Designing a minibinder for an EthD domain-containing protein

A tryptophan on one of the target's helices marks this binding site, alongside a strand with an available backbone edge and a second helix bearing aromatic and acidic side chains. The target is an EthD domain-containing protein from Paracoccaceae, and the binder has 89 residues.

Target sequence: MSAQVSGPALTLVFLEDAMVLTRRTFADWRAVQEHFPRYKASLAPDVPAHLVEYLSFDYPDMPEATGHDWSEVVAAFVASGAEEMPLARDGAWVCRC

Starting binder: SKSALDKLFELAFNLDEVEIEEEYEGNTLYIKIKALRKDREYVFDVILENGEPVEFYYYRRRKSGRPIKMSMNPETLKEMIRIFKKKRQ

This is the structural model for those sequences.
Amino acid sequence: MSAQVSGPALTLVFLEDAMVLTRRTFADWRAVQEHFPRYKASLAPDVPAHLVEYLSFDYPDMPEATGHDWSEVVAAFVASGAEEMPLARDGAWVCRC
Amino acid sequence: SKSALDKLFELAFNLDEVEIEEEYEGNTLYIKIKALRKDREYVFDVILENGEPVEFYYYRRRKSGRPIKMSMNPETLKEMIRIFKKKRQ
Repeated sequence: MSAQVSGPALTLVFLEDAMVLTRRTFADWRAVQEHFPRYKASLAPDVPAHLVEYLSFDYPDMPEATGHDWSEVVAAFVASGAEEMPLARDGAWVCRC
Repeated sequence: SKSALDKLFELAFNLDEVEIEEEYEGNTLYIKIKALRKDREYVFDVILENGEPVEFYYYRRRKSGRPIKMSMNPETLKEMIRIFKKKRQ
């Protein structure tokens, strides 16, 4: 676990009709709400390995639907350098790797 | 697939057993919700100050050993608490 802490901290954000992964930093959840319209919830920032664990446990249907594992999707996001990546929109998985 | 909150609310509606503990400390309310679904334990820790949510933790006992911290807007959090209280024995 400690060896897997070297990646950037990422924030998973839940919007009314989307899930988004972002590397943007926020002072608190209110700042997240100000940045994302229709904000519902967010996880505290965490390393990629912990997010993969969370996503794999709670959203096992994504790999079945897309053909990609959460480890692949999160690693691709980290490698891309992008500020954020949509994971789901309007009830459908839109994440790619 | 469903949104993340739909899956969490689905869990709340299908919980086998729910226990809620509340503790007041001045103007701070600590709510601990323990819930079971089949062979899984879920623990939610909620902190409110002057009736407003300031902290929400969601974690699974045993598997991770580490809490998963989740924040929610007040309306979403109030709906979750309402659902859990409705399920309370």

All structures and binding outcomes here are computational predictions, and none has been measured. Substitutions always refer to the binder, and each design is compared with the working design, the best one so far.

What does A4F do in the binder's first helix? The alanine rests against target F14 and M19. The design ranks higher and becomes the working design. F4 contacts target F14 and A41, and its large ring probably fills this hydrophobic patch better, even though binder L5 and M70 lose some packing.

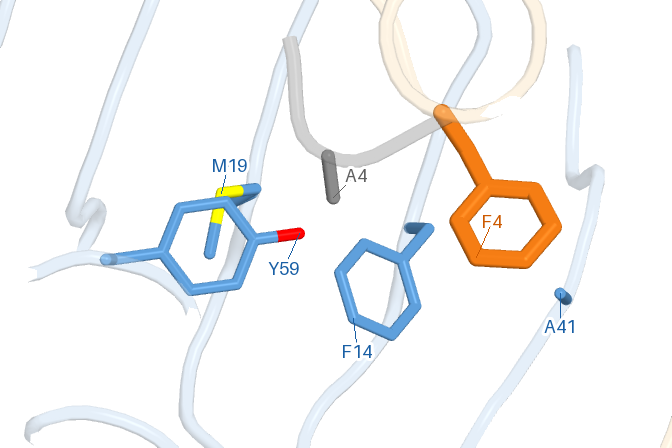
A4F, with the old side chain gray, the new one orange, and target F14, M19, A41 and Y59 blue. These views use one predicted model apiece and draw its polar contacts as dashes; the text counts only contacts that most of the models share.

How does F4M+Y58N+R61V+N73V fare? F4 touches target F14 and A41, while Y58, on the fourth strand, packs against target Y54 and hydrogen-bonds to D58. R61 has no stable partner, and loop residue N73 meets target W29, Q33, Y39 and K40. The calculation disfavors this design. M4 shifts to target M19 and W93, N58 and V61 make no lasting contact, and V73 loses the hydrogen bonds to Q33 and Y39. Giving up both aromatic rings may contribute.

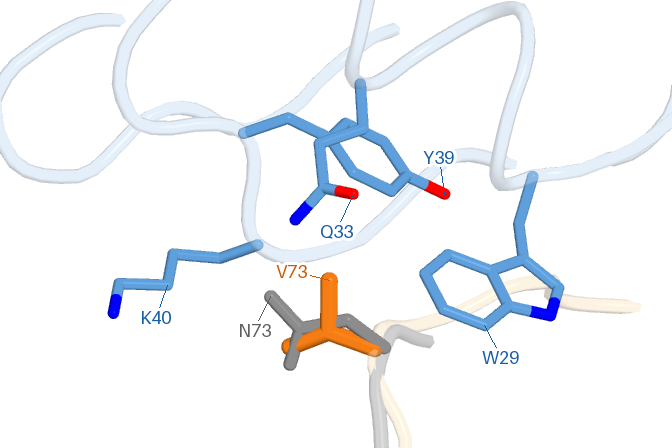
N73V with target W29, Q33, Y39 and K40.

What about S3I+G65T+N73P? S3 grazes target E16, G65 has no regular partner, and N73 hydrogen-bonds to target Q33 and the backbone of Y39 and K40. This design comes out ahead in the prediction and is kept. I3 reaches target A18, T65 stays unengaged, and P73 lies against target W29 and Y39 without those hydrogen bonds. Added nonpolar contact or a stiffer loop could explain the gain, but no substitution is tested alone.

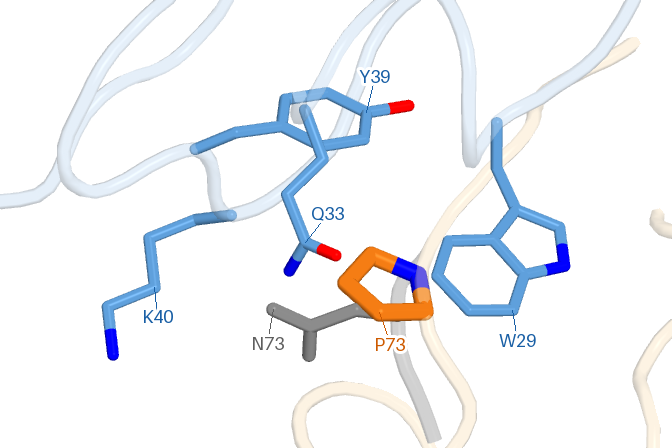
N73P with target W29, Q33, Y39 and K40.

Where does Y58L+K69I+P74I land? Y58 engages target Y54 and D58, K69 on the fifth strand pairs with the backbone of target A44, and P74 in the second helix touches target W29. The design ranks far lower. I69 preserves the pairing, but L58 and I74 lose their partners, making them the likelier causes.

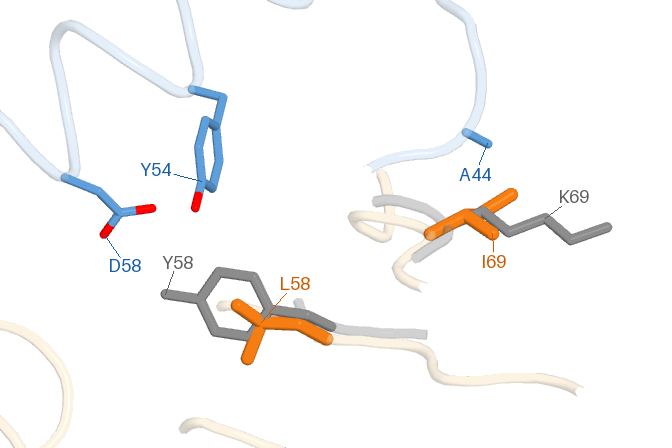
K69I and Y58L with target A44, Y54 and D58.

Does K63R change the prediction? This loop lysine lies against target F57. The ranking is about the same, so the working design stays. Arginine makes the same contact, suggesting that either long, basic side chain can cover the ring.

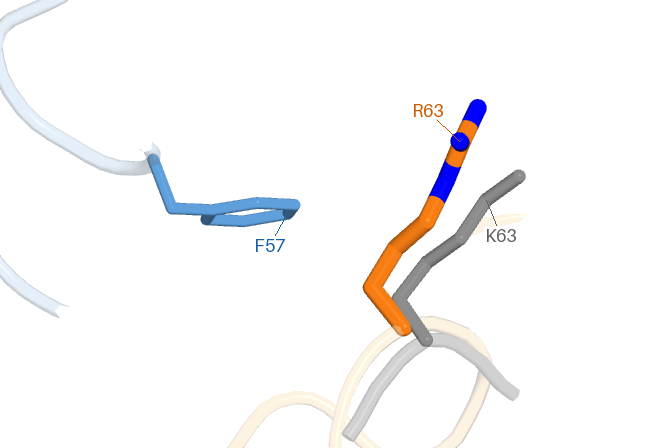
K63R with target F57.

What follows from S1G+K2E+F4L, near the binder's N-terminus? S1 now has no stable partner, K2 brushes target M19, Y59, D61 and W93, and F4 sits against target F14 and A41. The calculation strongly disfavors the design. G1 gains a backbone hydrogen bond to target E16, but E2 holds nothing and L4 retains only F14. Leucine may fill the patch less well, and glutamate may be unwelcome near the target's acidic residues.

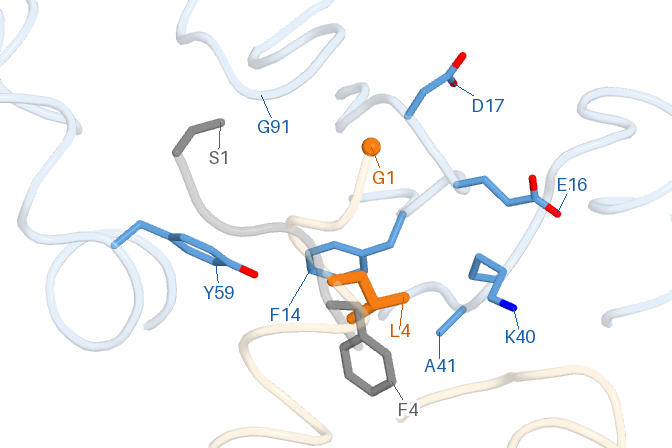
F4L and S1G with target F14, E16, D17, K40, A41, Y59 and G91.

How does K2F+L5Y+I68L+K69L compare? K2 makes only glancing contacts, and L5 touches target K40. On the fifth strand, I68 packs against target L43 and Y54, and K69 pairs with A44. The design falls far behind in the prediction. Both new leucines keep those contacts, whereas F2 merely skims target G91 and Y5 skims E16 and D17. The salt bridge from binder E52 to target R30 also disappears. The new rings may fit poorly.

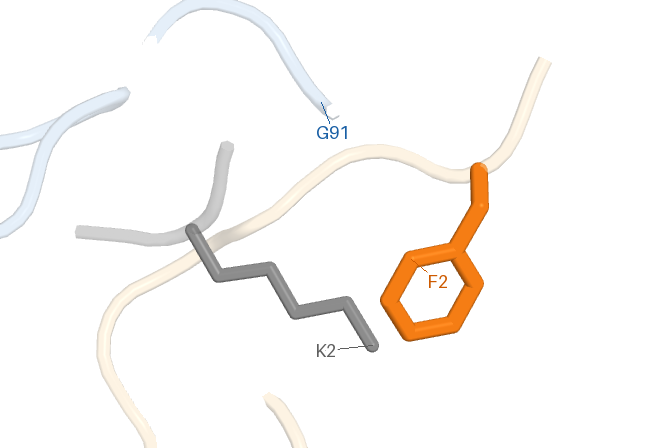
K2F with target G91, the old binder overlaid on the new pose.

What happens with L5E+R40L+K63R+M72L? L5 contacts target K40, binder R40 on the third strand and K63 both contact target F57, and loop residue M72 touches target A41. This design ranks much lower. R63 and L72 keep their partners, but E5 only grazes target K40 and L40 leaves F57. Since K63R alone is neutral, the lost packing at positions 5 and 40 is a plausible cause.

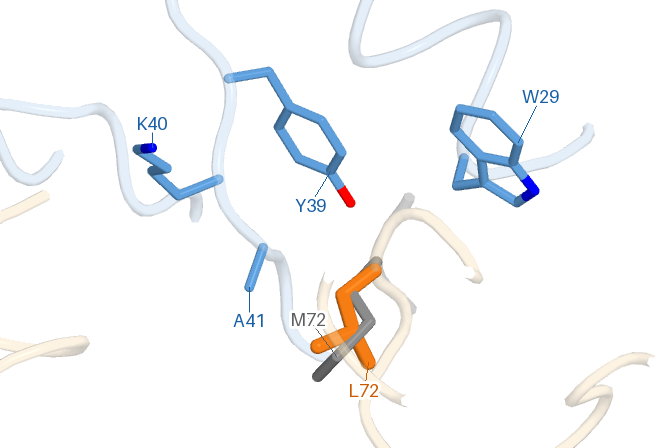
M72L with target W29, Y39, K40 and A41.

And K2I+Y58M+M70N+S71H? K2 is loosely engaged, Y58 meets target Y54 and D58, M70 packs against target L43, and S71 forms backbone hydrogen bonds with target Y39 and S42. The design is disfavored by the calculation. I2 reaches target G91, and H71 adds target D28, W29 and A44 while retaining its hydrogen bonds. However, M58 loses target D58, and polar N70 makes only faint contacts around L43. These losses seem to outweigh the additions.

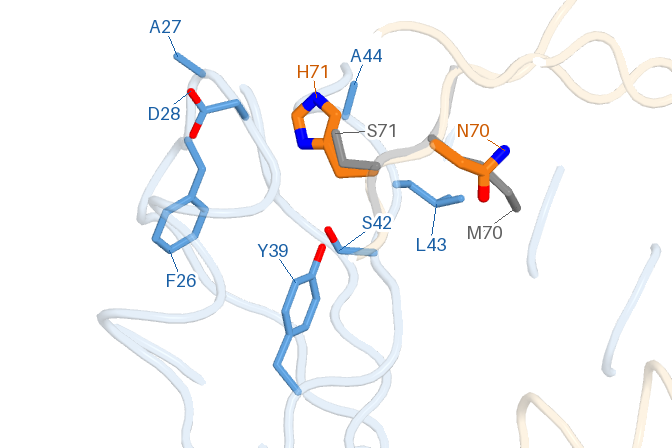
S71H and M70N with target F26, A27, D28, Y39, S42, L43 and A44.

What does K2N do alone? The lysine lightly touches target M19, Y59, D61 and W93. The prediction is essentially unchanged, and the substitution is not kept. N2 forms a backbone hydrogen bond with target E16 and packs against K40, so new contacts at this probably mobile end need not improve a design.

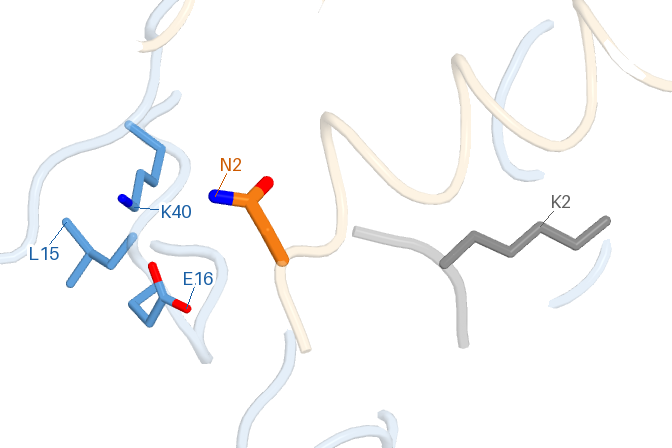
K2N with target L15, E16 and K40, the old binder overlaid on the new pose.

How is R60W+I68H+P73V judged? R60, on the fourth strand, covers target F57 and forms a salt bridge with D58. I68 touches target L43 and Y54, and P73 touches W29 and Y39. The design comes out far behind in the prediction. W60 has no lasting partner, and H68 loses L43. V73 adds contact with target K40, but binder T76 loses it, and the bridge from binder E52 to target R30 breaks. Removing a charge pair and hydrophobic packing together is probably costly.

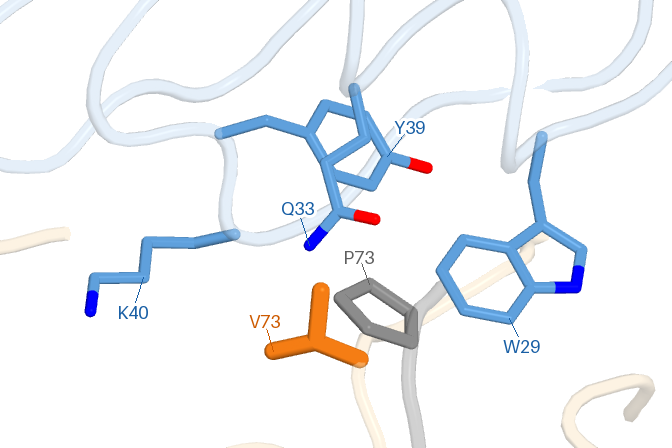
P73V with target W29, Q33, Y39 and K40.

What comes of K2N+K7R+R62K+K63R? K2 has its faint contacts, K7 in the first helix hydrogen-bonds to the backbone of target D58, R62 has no stable partner, and K63 lies on target F57. The calculation favors this set, which becomes the working design. R7 keeps the hydrogen bond, packs against target Y59 and forms a salt bridge with D61. N2 meets target E16 and K40, K62 stays free, R63 keeps F57, and binder R60 gains a bridge to target E53. K2N and K63R are each neutral alone, so K7R is a likely contributor, though it is never isolated.

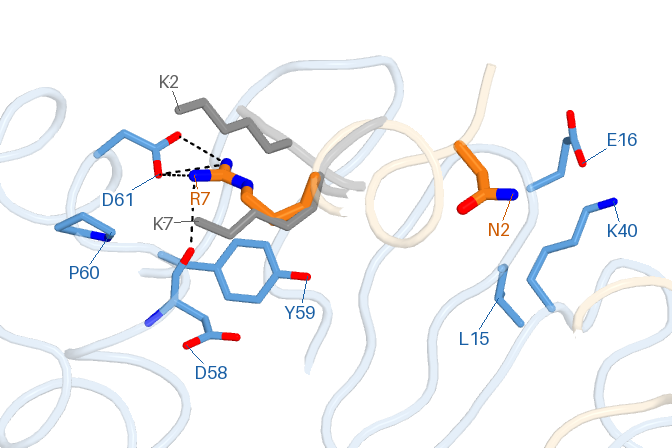
K2N and K7R with target L15, E16, K40, D58, Y59, P60 and D61, the old binder overlaid on the new pose.

What is the effect of P53S, on the fourth strand? The proline only brushes target W29. The design ranks far lower. S53 has no regular partner, binder R60 loses its bridge to target E53, and binder M70 loses target Y54. The proline's own contact hardly explains so large a drop, so it may help shape the binder's sheet.

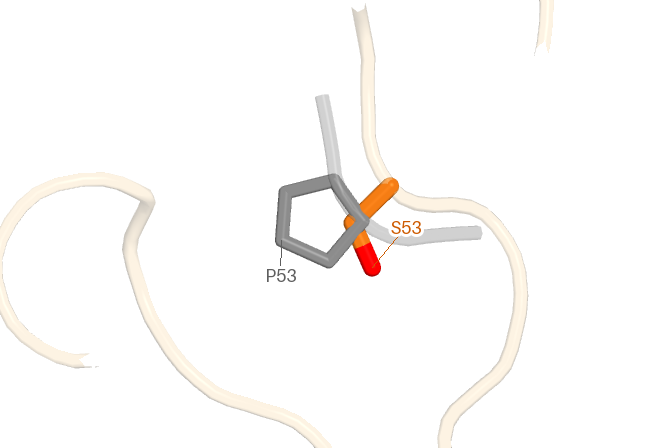
P53S, with no target residue close enough to draw.

How does N14E+R82E+R88E perform? These helix residues have no stable target contacts. The design ranks about level and is set aside. The glutamates also stay unengaged, which probably explains the tolerance. Elsewhere, binder E79 gains a salt bridge to target K40, while binder N2 loses target E16 and binder R60 loses E53.

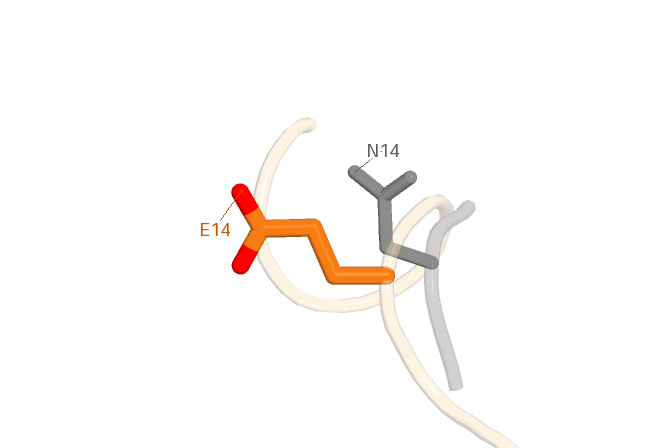
N14E, with no target residue close enough to draw.

What does K69R bring? The lysine packs against target A44 and hydrogen-bonds with it backbone to backbone. The calculation shows no real preference, so K69 stays. Arginine keeps both interactions, as expected for a pairing made by the main chain.

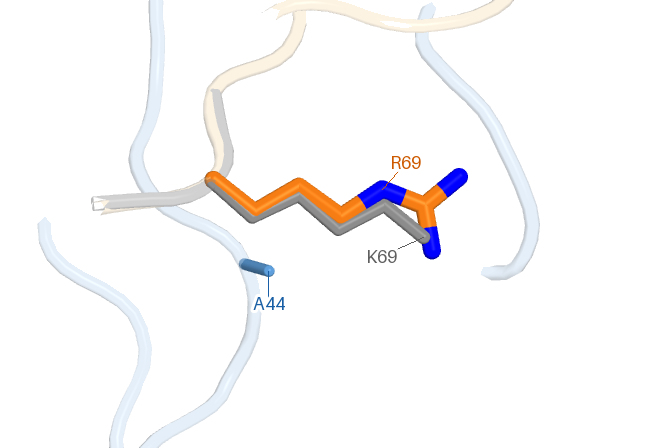
K69R with target A44.

Where does N2L+Y58F+M70I rank? N2 touches target E16 and K40, Y58 engages target Y54 and D58, and M70 now packs against target L43 and Y54. The calculation strongly disfavors it. L2 and F58 hold no steady contacts, I70 keeps only L43, and binder I3 and E52 lose their partners. Phenylalanine lacks the hydroxyl that can hydrogen-bond to target D58. Every replacement of Y58 loses that bond and ranks lower, though always alongside other substitutions.

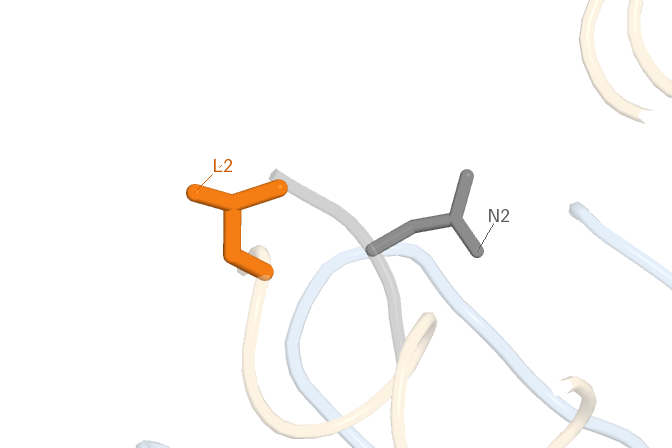
N2L, with the old binder overlaid on the new pose and no target residue close enough to draw.

The best design overall combines A4F, S3I+G65T+N73P and K2N+K7R+R62K+K63R. It ranks far higher than the start, and its interface is predicted with confidence.

Final binder: SNIFLDRLFELAFNLDEVEIEEEYEGNTLYIKIKALRKDREYVFDVILENGEPVEFYYYRRKRSTRPIKMSMPPETLKEMIRIFKKKRQ

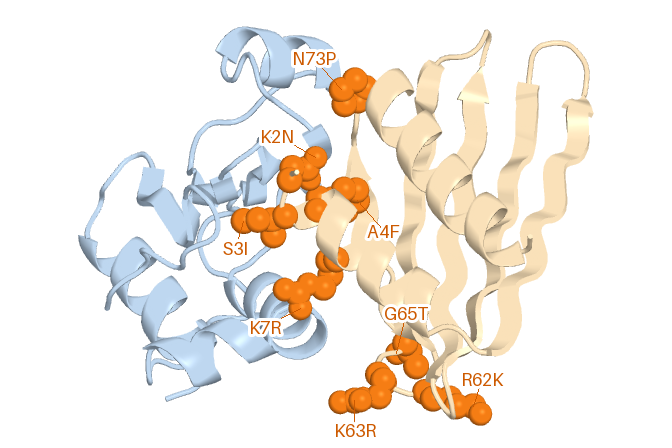
The final complex, with the target pale blue, the binder pale orange, and side chains that differ from the start as orange spheres.

The predictions favor a binder whose strand at 69 to 71 pairs with the backbone of target S42 and A44, with nonpolar I68 and M70 covering target L43 and Y54. They favor phenylalanine at 4 against target F14 and A41, and the best design places prolines at 73 and 74 against target W29.

Along the target's acidic helix, the favored side chains combine packing with polar bonds: tyrosine at 58 for target Y54 and D58, arginine at 60 for E53, F57 and D58, and arginine at 7 for Y59 and D61. Binder R66 and E52 add salt bridges to target E53 and R30, respectively. Lysine and arginine serve about equally at 63 and 69.

The change the predictions most clearly disfavor is serine in place of binder P53. Evidence from combined substitutions also argues against shrinking F4, replacing Y58 or R60, and putting polar residues at 68 or 70.